The target is a bacterial DUF4160 domain-containing protein.

Target sequence: MPAITRFRGLNIGIYTADHRPAHVHVEGAGLLIVFYLNCWTGPVAIRESYGANSKTEKQVANFLNENLQLLCTAWENFHGDPT

Starting antibody Fv, with heavy chain (HC) and light chain (LC) each numbered sequentially: VH: QVQLVQSGAEVKKPGSSVKVSCKASGGTSKNYLVGWVRQAPGQGLEWVGSVIPSLGITNYARKFQGRVTITADKSSNIAYMELTSLRFEDTAVYYCARSTGPGDPYGGGGGYDDFDVWGQGTTVTVSS VL: QSALTQPPSASGSPGQSVTISCTGTYNDIGGTNAVSWYQQHAGKVPKLMIFEVSKRASGVPDRFSGSKSGNTASLTVSGLQAEDEADYYCSSFNVEEKELVFGGGTKLTVL

All structures and binding outcomes here are computed predictions of the interface, and none has been tested by experiment.

What happens when the starting design receives HC N59W + HC G103E?

Prediction: The pair is predicted to weaken binding, so the starting design remains the parent. HC Asn59 in CDR-H2 only grazes target Tyr50, and HC Gly103 in CDR-H3 sits at the edge of target Tyr15 and Ala17. The variant has no reliable pose. Either larger side chain may be hard to accommodate, but its contacts cannot be read.

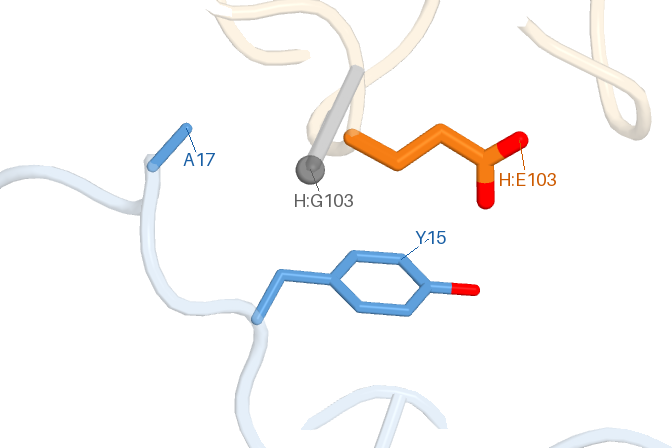
HC G103E near target Tyr15 and Ala17, with the old side chain in gray, the new one in orange and target residues in blue. Only one of the repeated predictions is pictured each time, with dashes for its possible hydrogen bonds; a bond that most other predictions lack is treated as absent in the text.

How does the parent respond to HC S99N + LC K55I?

Prediction: Predicted affinity is higher, and this variant becomes the parent. HC position 99 in CDR-H3 has no lasting target contact as either Ser or Asn. In CDR-L2, LC Ile55 lies against target His19, as Lys55 did. A compact hydrophobic side chain may suit that ring better than a flexible charged one, though the unchanged contacts do not explain the gain.

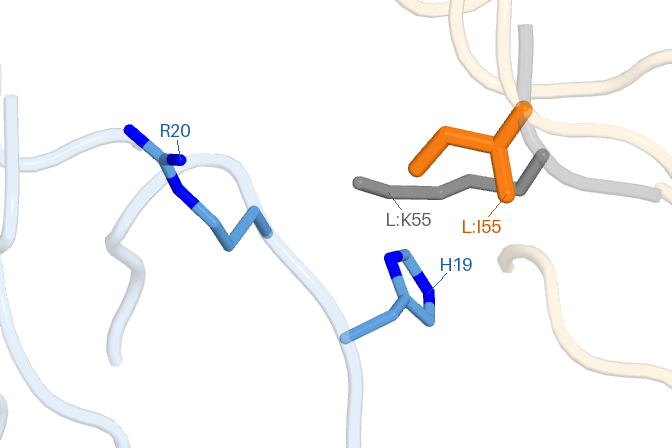
LC K55I beside target His19 and Arg20.

What does HC Y112N + LC F93S do?

Prediction: This variant is computed to be strongly unfavorable and is dropped. HC Tyr112 in CDR-H3 rests on target Leu32, Val34, Glu48 and Tyr50 and has a backbone hydrogen bond to Glu48. LC Phe93 in CDR-L3 also covers target Glu48 and Tyr50. With both rings replaced by small polar groups, no dependable pose emerges, probably because so much packing against the target's strands is removed at once.

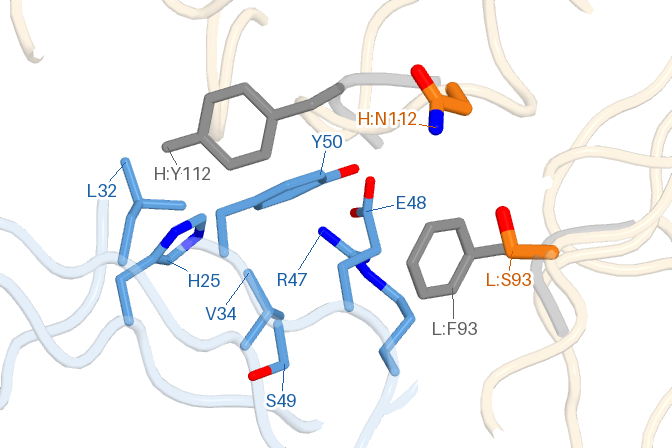
HC Y112N + LC F93S laid onto the parent's pose, with target Leu32, Val34, Glu48 and Tyr50.

What follows from HC Y112P + LC A34N?

Prediction: Predicted affinity is lower, and the parent stays. HC Pro112 keeps only the packing on target Glu48, losing the tyrosine's wider reach and its backbone hydrogen bond. In CDR-L1, LC Asn34 retains alanine's backbone hydrogen bond to target Tyr36 and adds packing and hydrogen bonds with target Arg47, which also gains a salt bridge from HC Asp113. These polar additions apparently cannot replace the aromatic ring.

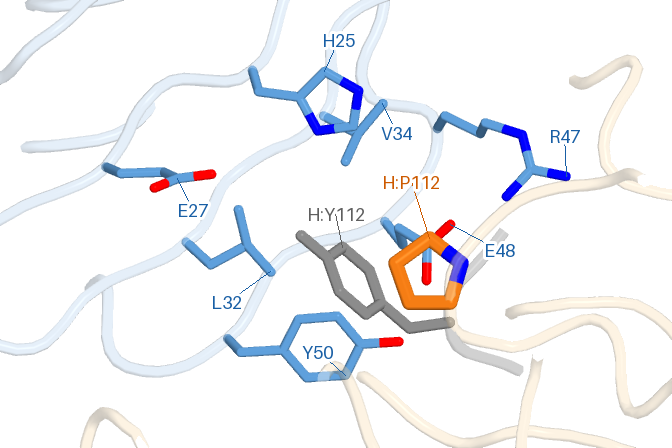
HC Y112P among target Leu32, Val34, Glu48 and Tyr50.

How does LC V95M + LC K98L fare?

Prediction: These CDR-L3 substitutions are predicted to weaken binding and are not kept. LC Val95 sits against target Ile46, which the longer Met95 only brushes. LC Lys98 forms a salt bridge with target Glu57 and a hydrogen bond to the backbone of target Ala52, and Leu98 can make neither. LC Glu52 also slips off target Pro21. Lost charge pairing and looser packing could both contribute.

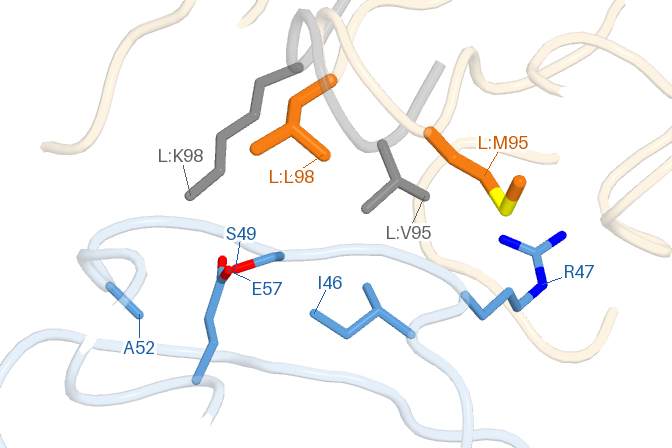
LC V95M + LC K98L with target Ile46, Ser49, Ala52 and Glu57.

What is the effect of HC G109V + HC D113F?

Prediction: Predicted affinity is about the same, so the parent is retained. In CDR-H3, HC position 109 just skims target His19 as either residue. HC Phe113 packs against target Glu48 and removes the like-charge pairing Asp113 had with it, but gives up a backbone hydrogen bond to Glu48 and a hydrogen bond to target Tyr50.

Nearby, HC Gly108 gains a backbone hydrogen bond to target His19, while HC Pro102, Gly103 and Tyr112 lose contacts with target His25, Ala17 and Val34, respectively. Gains and losses may cancel.

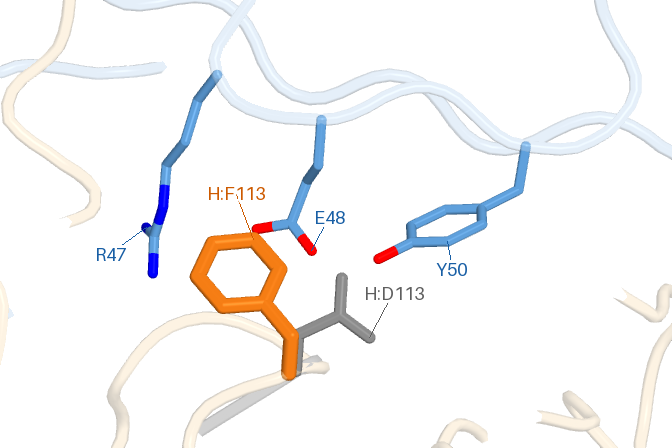
HC D113F next to target Arg47, Glu48 and Tyr50.

What happens with HC G103F + LC A34W?

Prediction: The pair is predicted to weaken binding greatly and is discarded. Both parent residues are small and interact through the main chain: HC Gly103 hydrogen-bonds to the backbone of target Ala17, and LC Ala34 to target Tyr36. The variant cannot be placed with confidence. Large rings plausibly obstruct such close approaches, though either substitution could be responsible.

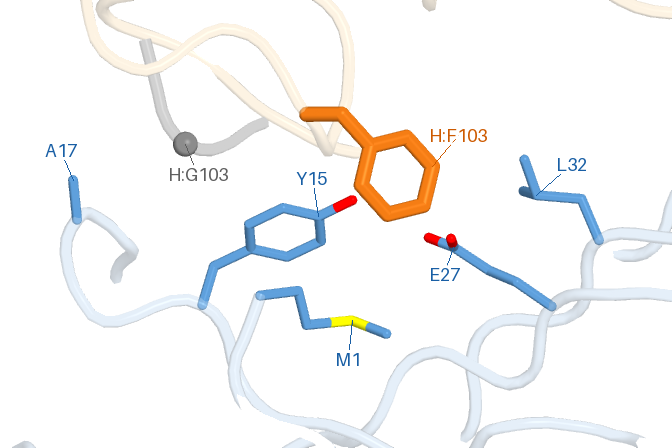
HC G103F laid onto the parent's pose, near target Tyr15 and Ala17.

What comes of LC F93Y + LC K98R?

Prediction: The change is computed to be roughly neutral, and the parent stands. LC Tyr93 preserves phenylalanine's packing on target Glu48 and Tyr50 and adds a hydrogen bond to the backbone of target Ser49. LC Arg98 reproduces lysine's bonds to target Ala52 and Glu57. The chemistry is largely conserved, and the added hydrogen bond brings no evident net gain.

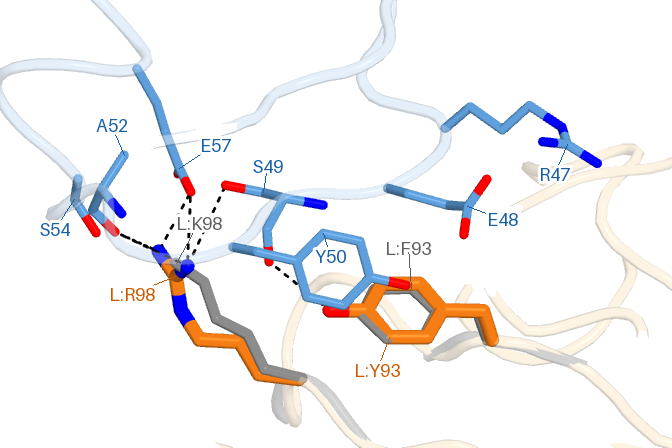
LC F93Y + LC K98R with target Glu48, Ser49, Tyr50, Ala52 and Glu57.

How does the parent take HC D113A + LC V95T?

Prediction: The pair is predicted to strengthen binding and is carried forward. HC Ala113 loses the hydrogen bond to target Tyr50, but removes the negative charge beside target Glu48 and, unlike Phe113, keeps the backbone hydrogen bond to it. LC Thr95, similar in shape to valine, still rests on target Ile46. Relieving repulsion without adding bulk is a likely explanation, although the substitutions are not tested separately.

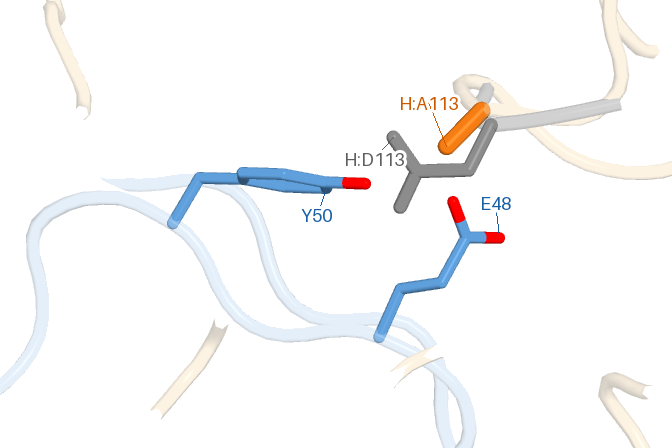
HC D113A beside target Glu48 and Tyr50.

What does HC G110Y + HC G111A do?

Prediction: Predicted affinity is much lower, and the parent is kept. These CDR-H3 glycines lie only loosely against the target, HC Gly110 by His19 and HC Gly111 by Arg47 and Glu48. HC Tyr110 now packs on target Tyr15 and hydrogen-bonds to the backbone of target Ala17, while HC Ala111 makes only glancing contact.

The surroundings shift too. HC Asn31, Pro102 and Tyr112 find new partners, but Tyr112 loses its packing on target Leu32 and its backbone bond to target Glu48, and HC Ile57 leaves target Gly51. The glycines probably permit a loop shape that seats Tyr112 well.

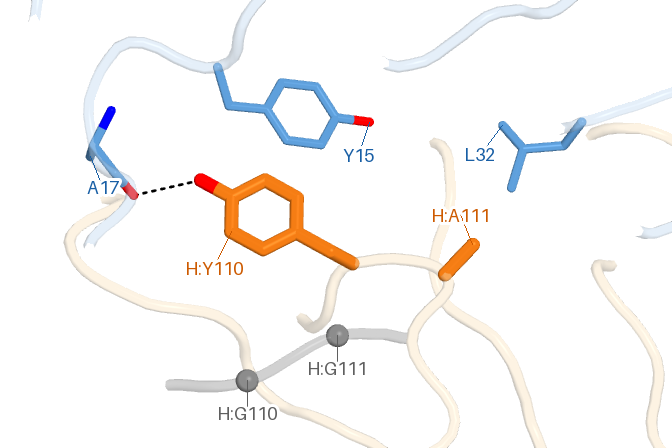
HC G110Y + HC G111A with target Tyr15, Ala17 and Leu32, the parent laid onto the variant's pose.

What results from HC L55K + LC T95V?

Prediction: This variant is computed to be favorable and becomes the parent. In CDR-H2, HC Leu55 hardly reaches target Leu31 and Leu32. HC Lys55 packs on Leu32 and hydrogen-bonds to the backbone of target Gly28, a pattern that suits a long aliphatic chain with a charged tip. LC position 95 returns to valine and stays against target Ile46. The new contacts suggest that lysine is the main contributor.

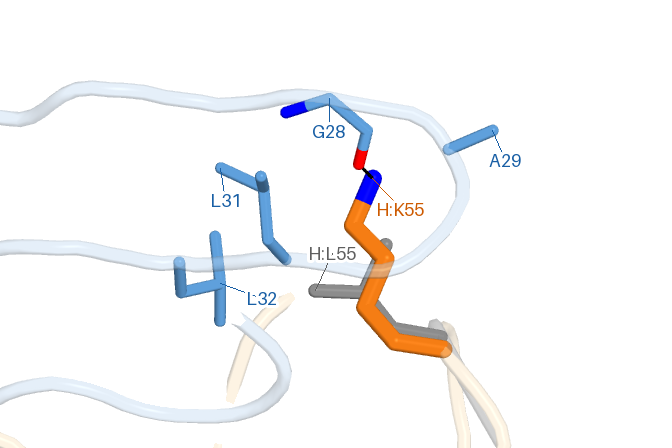
HC L55K near target Gly28, Leu31 and Leu32.

How does HC T100L + LC F93L fare?

Prediction: Predicted affinity is higher, and both substitutions pass into the next parent. HC position 100 in CDR-H3 makes no persistent target contact before or after. LC Leu93 keeps the packing on target Glu48 but not on target Tyr50, and LC Ala34 loses its packing on target Arg47. The contacts do not account for the gain, which might arise within the antibody's own loops.

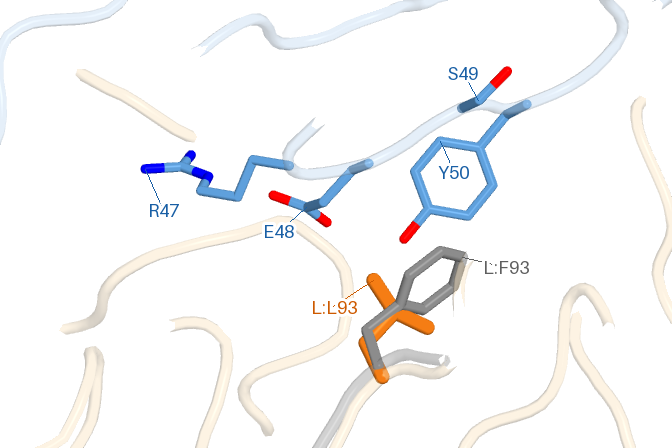
LC F93L beside target Glu48 and Tyr50.

What is the effect of LC T32D + LC N33T?

Prediction: These CDR-L1 substitutions are computed to be highly unfavorable and are set aside. LC Asp32 packs on target Tyr36 and Ala45, where Thr32 only skirted Tyr36. However, LC Thr33 loses the packing and backbone hydrogen bond that Asn33 had with Tyr36. Farther away, HC Lys55 loses the packing and salt bridge it makes with target Glu27 in the current parent. Disturbing CDR-L1 may therefore shift the wider interface.

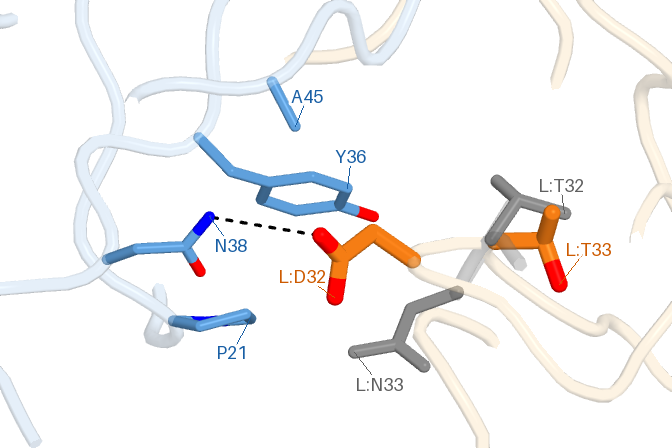
LC T32D + LC N33T around target Tyr36 and Ala45.

What happens with HC K55L + LC L93F?

Prediction: Restoring these starting residues is predicted to weaken binding, so the parent holds. HC Leu55 gives up lysine's salt bridge to target Glu27, its hydrogen bond to the target Gly28 backbone and its close packing. HC Asn31 and Ile52 also come off target Leu32. LC Phe93 regains target Tyr50 and HC Tyr112 picks up target His25, apparently without compensating. This fits a useful role for HC Lys55, without isolating it.

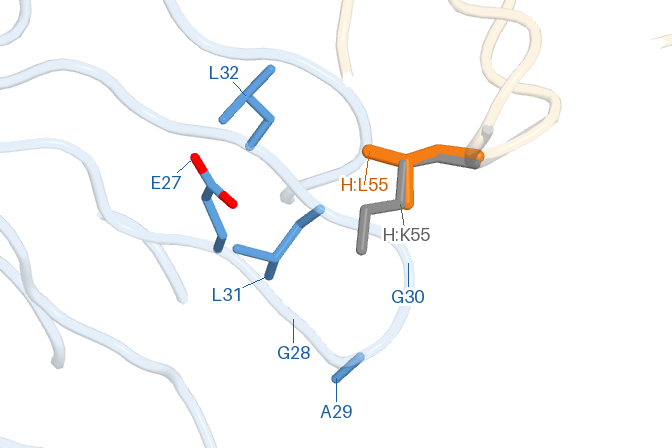
HC K55L with target Glu27, Gly28, Leu31 and Leu32.

What follows from HC K55R + LC F51V?

Prediction: Predicted affinity is far lower, and the variant is not adopted. HC Arg55 keeps lysine's salt bridge to target Glu27, backbone hydrogen bond partner Gly28 and packing on target Leu32, though it no longer packs on Glu27. LC Phe51, a framework residue, lies against target His19, whereas Val51 has no stable target contact. Losing this ring is the likelier cause, but arginine cannot be cleared.

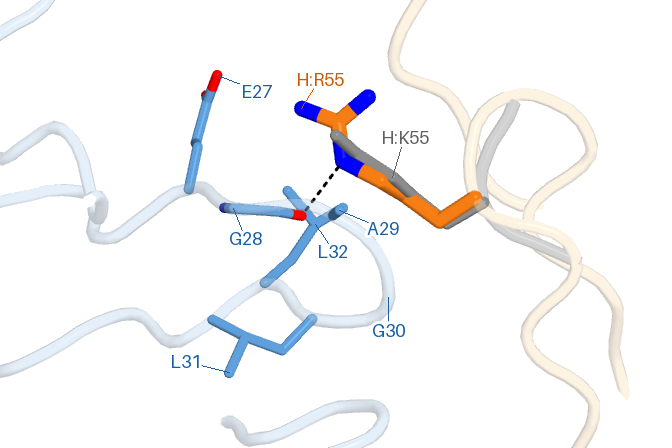
HC K55R with target Glu27, Gly28 and Leu32.

The best design overall is the parent formed by HC T100L + LC F93L. Relative to the start it carries HC L55K + HC S99N + HC T100L + HC D113A + LC K55I + LC F93L. Its predicted affinity is far higher, and its interface is modelled with confidence.

Final sequence: VH: QVQLVQSGAEVKKPGSSVKVSCKASGGTSKNYLVGWVRQAPGQGLEWVGSVIPSKGITNYARKFQGRVTITADKSSNIAYMELTSLRFEDTAVYYCARNLGPGDPYGGGGGYADFDVWGQGTTVTVSS VL: QSALTQPPSASGSPGQSVTISCTGTYNDIGGTNAVSWYQQHAGKVPKLMIFEVSIRASGVPDRFSGSKSGNTASLTVSGLQAEDEADYYCSSLNVEEKELVFGGGTKLTVL

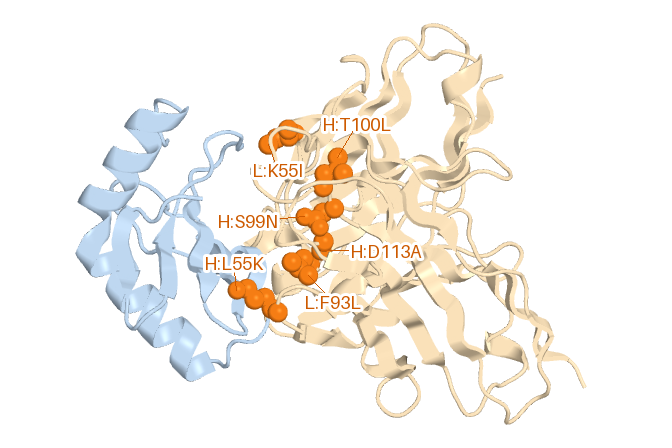
The final complex, with the target in pale blue, the binder in pale orange and side chains that differ from the start as orange spheres.

For this target, the predictions favor nonpolar cover over its strands. HC Tyr112 spans target Leu32, Val34, Glu48 and Tyr50, with HC Leu33, Ile52 and Ile57 also packing on Tyr50. Beside target Glu48, they favor a small neutral residue at HC 113 and leucine at LC 93. Valine or threonine at LC 95 fits target Ile46.

Around this patch, the predictions favor complementary charges: HC Lys55 for target Glu27, lysine or arginine at LC 98 for target Glu57, and LC Glu52 for target Arg47. They also favor LC Phe51 and Ile55 against target His19, and LC Asn33 against target Tyr36.

Since every variant changes a pair of residues, the cautions are inferences. The predictions argue against removing the rings at HC 112 or LC 51, placing an acid beside target Glu48, uncharging LC 98, replacing LC Asn33, or enlarging HC Gly103, Gly110 and Gly111. New contacts tend not to help when they come at the expense of established ones.